# Tuning a nanobody against Hymenobacter TonB

We start with a 122-residue nanobody set against the energy transducer TonB from Hymenobacter, or possibly one domain of it. Every structure and binding outcome here comes from prediction, not experiment.

Target: MKNFTQFLLLMTGLLLGASRLQAQDVVAGGTHAGGGAGLAPAAAVSPDSIYVNTDSRPAFAGGDAALTAYLRKNIHYPEAALRQQVSGRVYVSFVLDRTGRVTDAHVVRGPGYGLNDEALRLVWLMPNWQPALQQGQPVRTACTIPINFDTQR

Starting nanobody: QVQLQESGGGLVQAGGSLRLSCAASGTISNIVYMGWYRQAPGKERELVAGILSGGNTLYADSVKGRFTISRDNAKNTVYLQMNSLKPEDTAVYYCAVASRPSYDPLAIKQYWGQGTQVTVSS

Computed backbone of the complex, before any changes:
């Protein structure tokens, strides 16, 4: 169980040049500088692009309350973190595909002690989100969320 | 109640092969993950390979190119083909299955096998 970080990190490392949330991949999302030229021109929605900002943001099904409930219900606090009394926040970046399924997850920052591994497990096992919409079309979206751990468990 | 039936462990010479299998039975619906973890003495349990319900497969760097995970959806069975085994692959290998019960889409129920010993002699 503690090896989810190794699992996901190996996935990320093995995909050299992969479209994980690198800045250049994210910028390809449907934002265009100077898009005011001519008649209200909107960039065509591209199904292969990963968007950062969208007309309708993605949402965990049932909203923030449901996301909180999901995390509380499913957290397995690592023994190493409990022994050392480590609390903290793990930031996980991931992509939601057009059906709202989590893909391409990795830890951006976290305190370690197994907490990074557990946060990745929680993100990978999420139910489908409501996907982002751009001009009414579901699109792939880059997301980063904090996962809070408190040793009071 | 979910039961995991592991098989395929044992003693093998370096360079050899083993195939682990793990069949999930009982009242299982909505399996979202099947995979293999291992734990060598004195070390933390680590992921070896995993397969998600969407078909994505992931491997530890130490096994990539040597191990192949696969799944038979009709049998709810996951397989780990282990080729070119090395002494550092010696560990107890655990099958892991996660499901999402239909009555609570927020819940993840995770099940572990009892583990099967793989010993690779030099």
């Amino acid at each position: 169980m503690k090896n989810f970080t190794q699992f996901l990190l190996l996935m990320t490392g093995l995909l050299l040049g992969a479209s994980r949330l690198q800045a250049q991949d994210v910028v390809a999302g449907g934002t265009h500088a100077g898009g005011g030229a001519g008649l209200a021109p909107a960039a065509a929605v591209s199904p292969d692009s990963i968007y950062v900002n969208t007309d309708s943001r993605p949402a965990f099904a049932g909203g923030d309350a449901a996301l909180t409930a999901y995390l509380r219900k499913n957290i397995h606090y690592p023994e190493a973190a409990l022994r050392q009394q480590v609390s903290g926040r793990v930031y996980v970046s991931f992509v939601l595909d057009r059906t709202g399924r989590v893909t391409d997850a990795h830890v951006v920052r976290g305190p370690g002690y197994g907490l990074n591994d557990e946060a990745l497990r929680l993100v990978w096992l999420m139910p489908n989100w409501q996907p982002a919409l751009q001009q009414g079309q579901p699109v792939r979206t880059a997301c980063t969320i904090p996962i809070n751990f408190d040793t009071q468990r | 109640q979910v039961q995991l039936q592991e098989s395929g462990g044992g003693l093998v010479q370096a360079g050899g092969s083993l195939r682990l299998s793990c069949a999930a039975s009982g009242t299982i619906s909505n399996i979202v993950y099947m995979g293999w973890y291992r734990q060598a003495p004195g070390k933390e349990r680590e992921l070896v390979a995993g397969i998600l319900s969407g078909g994505n497969t992931l491997y530890a760097d130490s096994v990539k190119g040597r191990f192949t995970i696969s799944r038979d959806n009709a049998k709810n069975t996951v397989y780990l083909q282990m080729n070119s085994l090395k002494p550092e692959d010696t560990a107890v290998y655990y099958c892991a299955v996660a499901s999402r019960p239909s009555y609570d889409p927020l819940a993840i129920k995770q099940y572990w096998g009892q583990g099967t010993q793989v010993t690779v002699s030099s």

Numbering runs sequentially along each chain, not by an antibody scheme. The nanobody's L47, L58, D61 and K64 lie against the target's N-terminal stretch, and L52 rests on target W124. In CDR3, R100 hydrogen-bonds to the backbone of target L125, D104 pairs with target K73, and L106 and I108 make backbone hydrogen bonds to target N74.

## L52->R + G54->A + Q110->Y

In CDR2, L52 rests on target W124 and G54 grazes target R101. In CDR3, Q110 just reaches target R121. With all three mutated, predicted binding improves, and this becomes the working design.

The pose shifts. R52 keeps the W124 contact and hydrogen-bonds to the target backbone at V102 and W124, despite the like charge of R101 nearby. Y110 bonds to R121, the nanobody's Y33 settles on W124, and A54 holds no steady contact. The added bonds plausibly help, though we cannot credit one mutation.

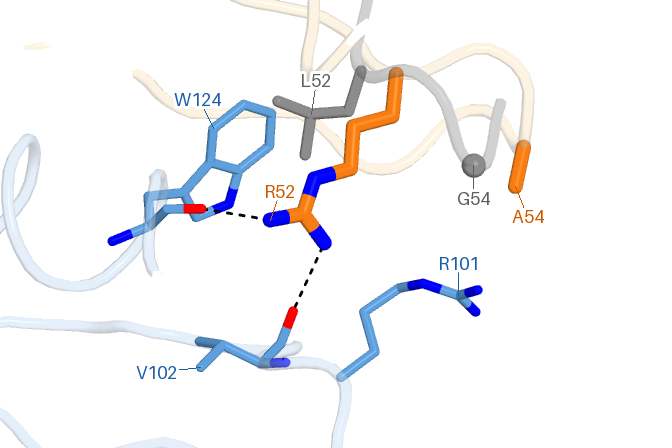
L52->R and G54->A near target R101, V102 and W124, with old side chains gray, new ones orange and target residues blue. Each close-up shows one of several predicted models, with close polar atoms joined by dashes; only those that persist from model to model count as bonds in the text.

## I51->L + L58->F + Y110->H

In CDR2, I51 brushes target W124 and L58 now lies on target L120 and W124, while Y110 bonds to target R121. In silico, this trio should lower affinity sharply. No reliable pose emerges, so we have no contacts to explain the loss, and we keep the working design.

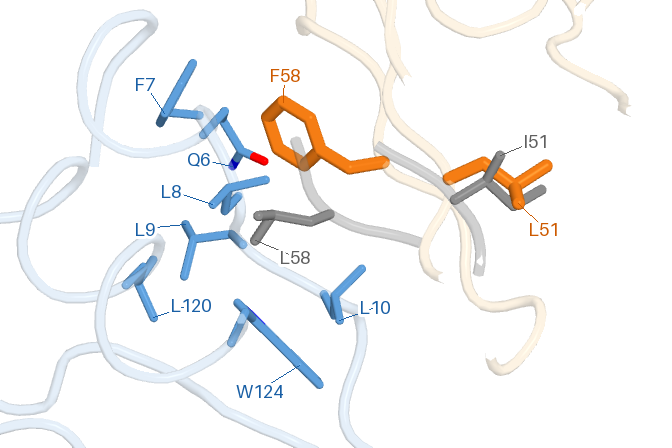
L58->F and I51->L with target Q6 through L10, L120 and W124.

## A54->Y + I108->L

A54 has no steady partner, while I108 in CDR3 touches target Y70, N74 and L125. The predicted outcome for engagement of the target is an improvement, and we keep both mutations.

Y54 lies against target R101 and hydrogen-bonds to the backbone of target V102. L108 retains N74 and L125, and R52 leaves R101 and gains a bond to the target's M126 backbone. A larger side chain at 54 and less crowding of positive charges may both contribute.

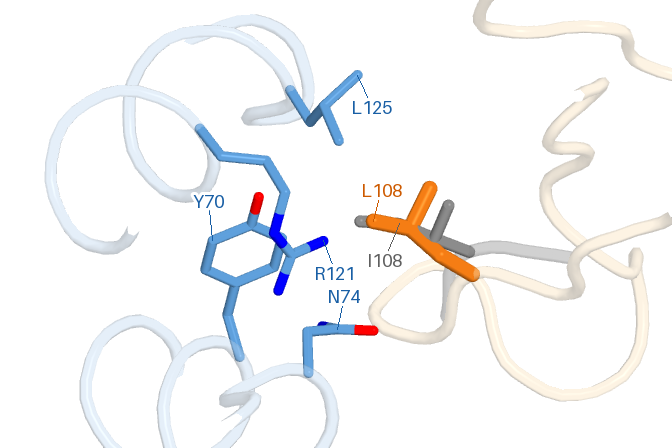
I108->L with target Y70, N74, R121 and L125.

## L58->I + L108->P

L58 covers target L120 and W124, and L108 touches target L125 and bonds through its backbone to target N74. The pair makes predicted binding much weaker, leaves no dependable pose, and is dropped. Proline lacks a backbone NH and restricts a loop, which could matter, but isoleucine's different branching could too.

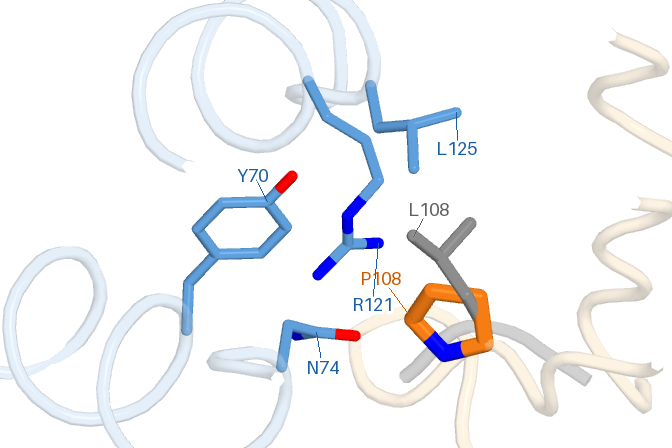
L108->P with target Y70, N74, R121 and L125.

## L58->N + L108->F

The same two leucines, on target L120 and W124 and on target N74 and L125, now become an amide and an aromatic. Predicted binding deteriorates badly versus the working design, which stays. With no trustworthy pose, we can only suspect lost hydrophobic contact at 58 or excess bulk at 108.

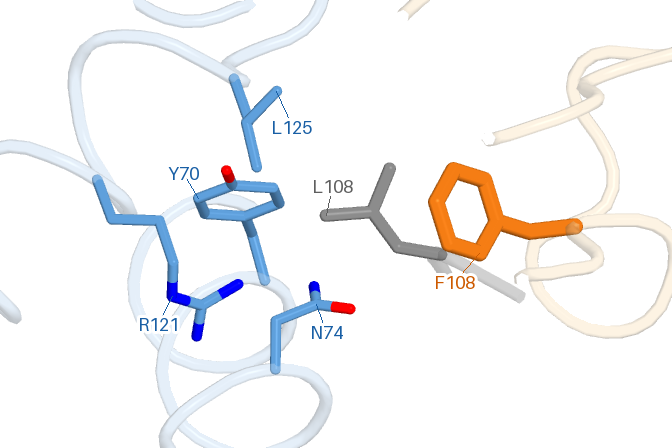
L108->F laid onto the earlier design's pose, with target Y70, N74, R121 and L125.

## R52->D + L58->S + D104->S

R52 bonds to the target backbone at W124 and M126, L58 covers target L120 and W124, and the nanobody's D104 forms a salt bridge with target K73. In silico, these mutations should lower affinity greatly, so we discard them.

The nanobody adopts a different pose, where D52 and S104 have no steady partners and S58 only grazes target H76. Removing three anchors at once probably costs it the original fit.

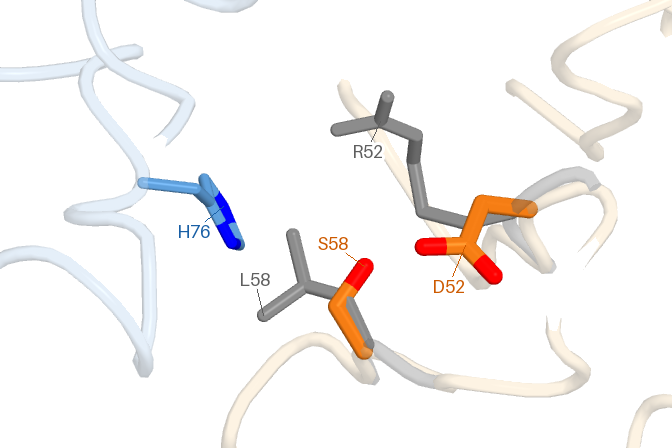
R52->D and L58->S near target H76, with the old binder laid onto the new pose.

## A107->G

A107 in CDR3 lightly touches target K73 and N74. The computed outcome of removing its methyl group is an improvement, and G107 joins the working design.

Glycine makes the same faint contacts. Its neighbor L106 gains target A69, L108 lets go of N74, and framework D61 nears the like-charged target D117. Perhaps a more flexible backbone lets L106 seat better, but the contacts give no clear answer.

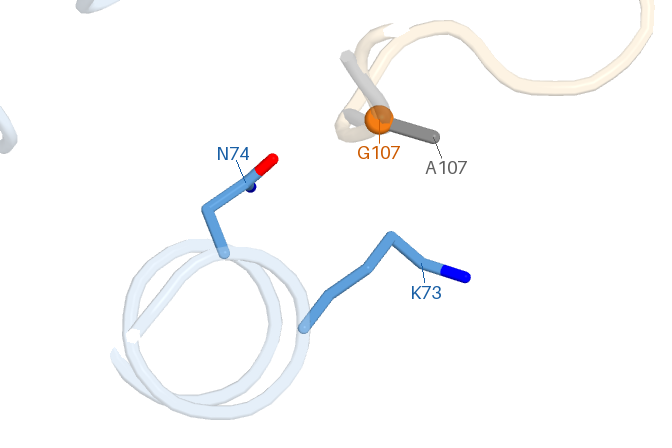
A107->G beside target K73 and N74.

## G50->W + N56->V + G107->Y

In CDR2, G50 skims target W124, and N56 skims the target's V102, T103, D104 and W124. G107 sits by target K73 and N74. The trio makes predicted binding far weaker, and we set it aside. No credible pose forms; large rings replacing two glycines so near the target may simply not fit.

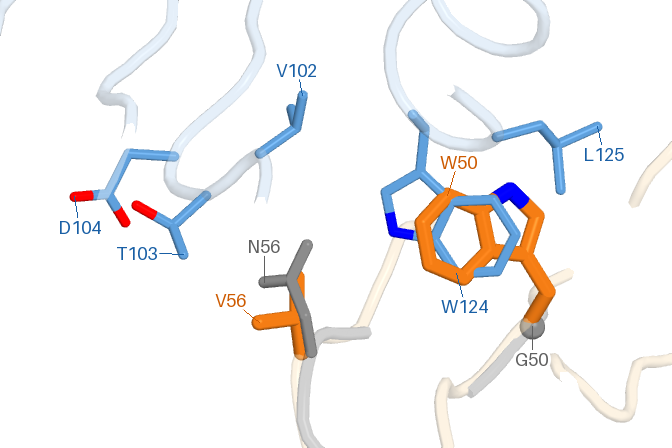
N56->V and G50->W laid onto the earlier design's pose, with target V102, T103, D104, W124 and L125.

## Y54->D

Y54 lies on target R101 and bonds to the backbone of target V102. With aspartate there, predicted binding holds about steady, and we stay with tyrosine.

D54 forms a salt bridge with R101, which seems to compensate for the lost ring and hydrogen bond. R52 trades its bond to target M126 for one to V102, and L106 loses target A69.

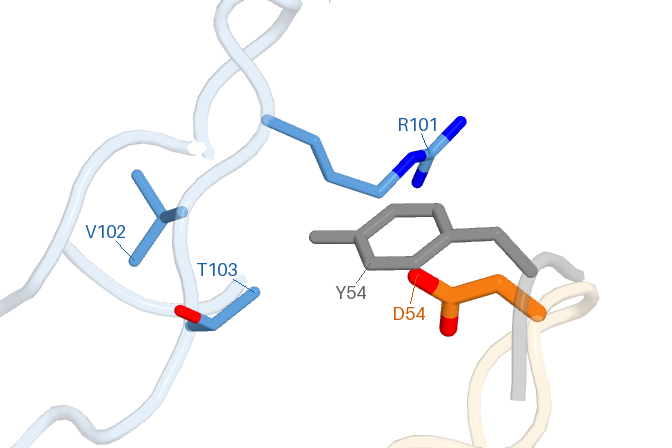
Y54->D with target R101, V102 and T103.

## Y54->N

Again we replace the tyrosine that holds target R101 and V102. In silico, asparagine should lower affinity steeply, so Y54 stays.

N54 hardly reaches R101, while R52 and L106 switch partners much as they do with aspartate. Asparagine has aspartate's size without its charge, which suggests that engaging R101 takes either an aromatic face or a negative charge.

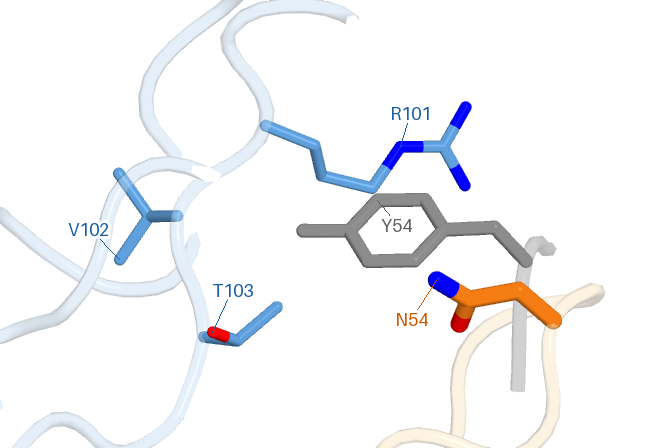
Y54->N with target R101, V102 and T103.

## I31->L + L58->F + P101->D

L58 rests on target L120 and W124, while I31 in CDR1 and P101 in CDR3 have no steady contacts. The predicted outcome for engagement is an improvement, and all three carry forward.

F58 spreads across target L120, R121 and W124. The nanobody's N56 and D61 gain backbone hydrogen bonds to target W124 and D117, respectively. The broader ring is a tempting explanation, but L31 and D101, still without contacts, could reshape their loops. Recall that F58 also appears in an earlier variant that fares poorly, so context matters.

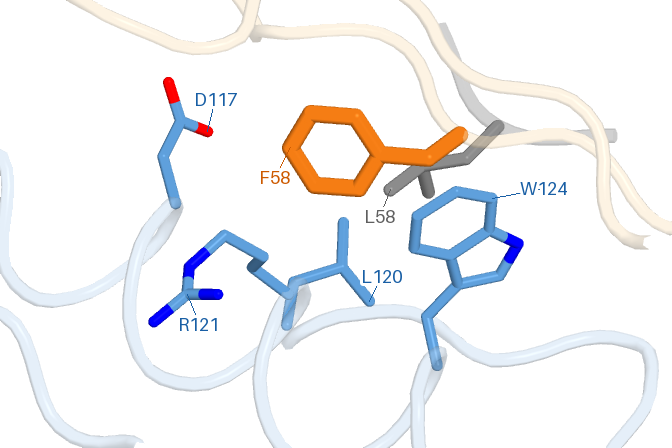
L58->F with target D117, L120, R121 and W124.

## N56->L + F58->V + L106->F

N56 hydrogen-bonds to target V102 and W124, F58 spans target L120, R121 and W124, and L106 nestles among target F60, A66, A69, Y70 and K73. These mutations make modelled binding much weaker, and we drop them.

L56 touches the target without those bonds, V58 loses R121, and F106 exchanges A69 and K73 for target P127. Y110 bonds to R121, but such gains apparently cannot offset the losses.

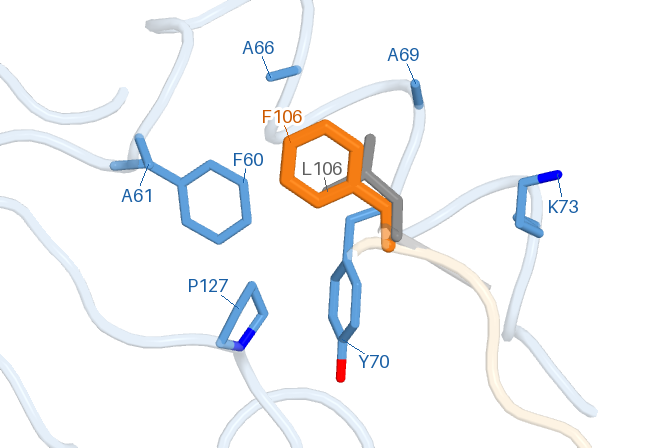
L106->F with target F60, A61, A66, A69, Y70, K73 and P127.

## R100->F

R100 in CDR3 bonds to the backbone of target L125 and leans on target P127. With phenylalanine, predicted binding deteriorates severely, so arginine stays. No convincing pose remains. This lone mutation shows that the position matters, probably because a phenyl ring cannot donate that hydrogen bond.

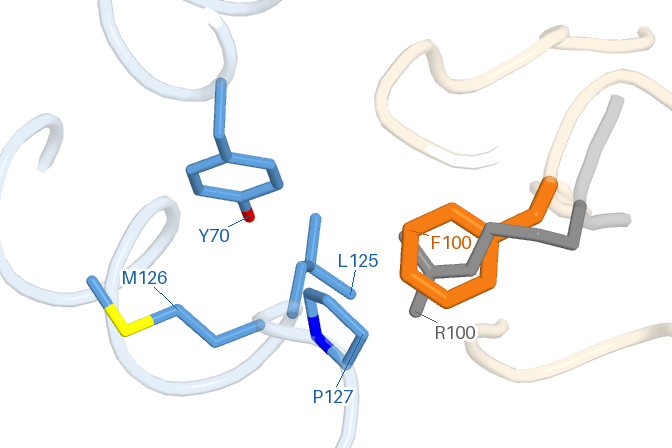
R100->F with target Y70, L125, M126 and P127.

## Y110->Q

In the working design, Y110 now only grazes target R121. In silico, restoring the original glutamine should raise affinity, and we keep it.

Q110 has no steady contact, but framework L47 gains target W124. Shedding an underused ring may let the nanobody settle closer. It also cautions us against crediting Y110 for the first variant's gain.

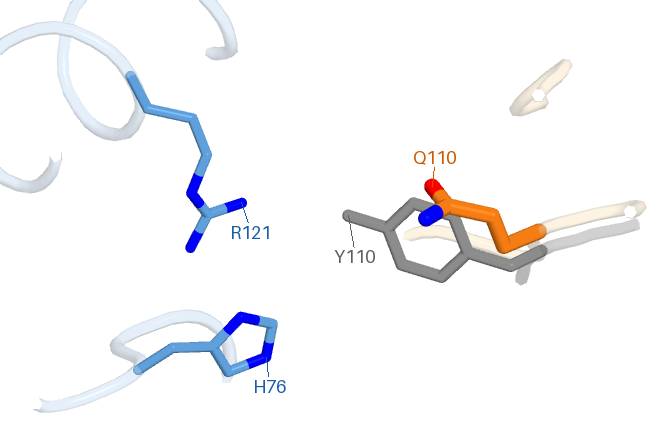
Y110->Q near target H76 and R121.

## G50->A + D104->G

G50 skims target W124, and the nanobody's D104 pairs with target K73. The predicted outcome for engagement is a large loss, so the working design stands.

A50 presses on W124, while L47 loses its contact there, N56 loses its bond to it, and Y54 slips off target V102. G104 has no steady partner. Crowding at W124, the missing salt bridge, or both could be responsible.

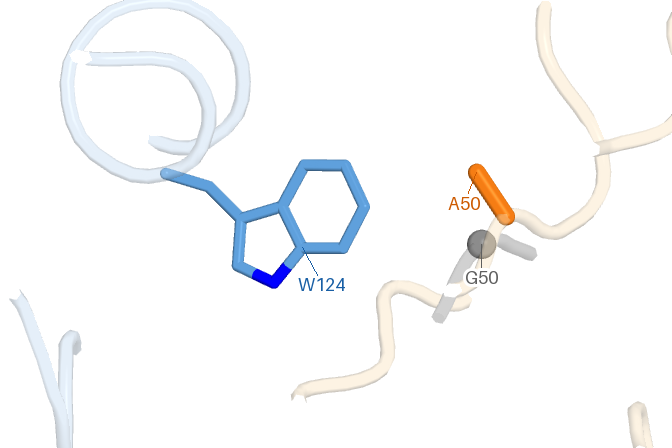
G50->A beside target W124.

## The resulting design

The best design carries I31->L + L52->R + G54->Y + L58->F + P101->D + A107->G + I108->L. Its predicted binding is far better than the start's, and its modelled interface is confident.

Final nanobody: QVQLQESGGGLVQAGGSLRLSCAASGTISNLVYMGWYRQAPGKERELVAGIRSYGNTFYADSVKGRFTISRDNAKNTVYLQMNSLKPEDTAVYYCAVASRDSYDPLGLKQYWGQGTQVTVSS

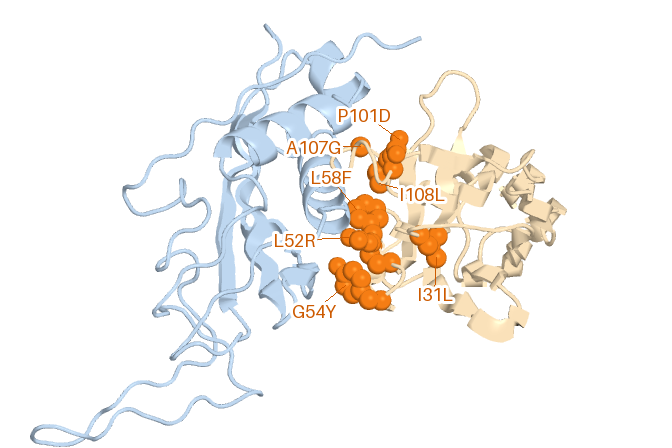
The whole final complex, with the target pale blue, the nanobody pale orange and side chains that differ from the start as orange spheres.

## What this target wants

The predictions favor surrounding target W124 with the nanobody's Y33, L47, R52 and F58, the last also covering target L120 and R121. They favor hydrogen-bonding side chains that reach the exposed target backbone from V102 and W124 through M126, supplied by R52, N56 and R100. Facing target R101, position 54 does well with tyrosine or aspartate. In CDR3, the favored arrangement has aspartate at 104 for target K73, leucine at 106 among target F60, A66, A69 and Y70, flexible glycine at 107, and leucine at 108 on target L125.

The clearest things to avoid are phenylalanine at 100 and asparagine at 54, and glutamine is preferred to tyrosine at 110 in this setting. On weaker evidence, from combined mutations, the predictions also disfavor any side chain at 50, smaller or polar residues at 58, nonpolar ones at 56, loss of the charge at 104, and rings at 106 through 108.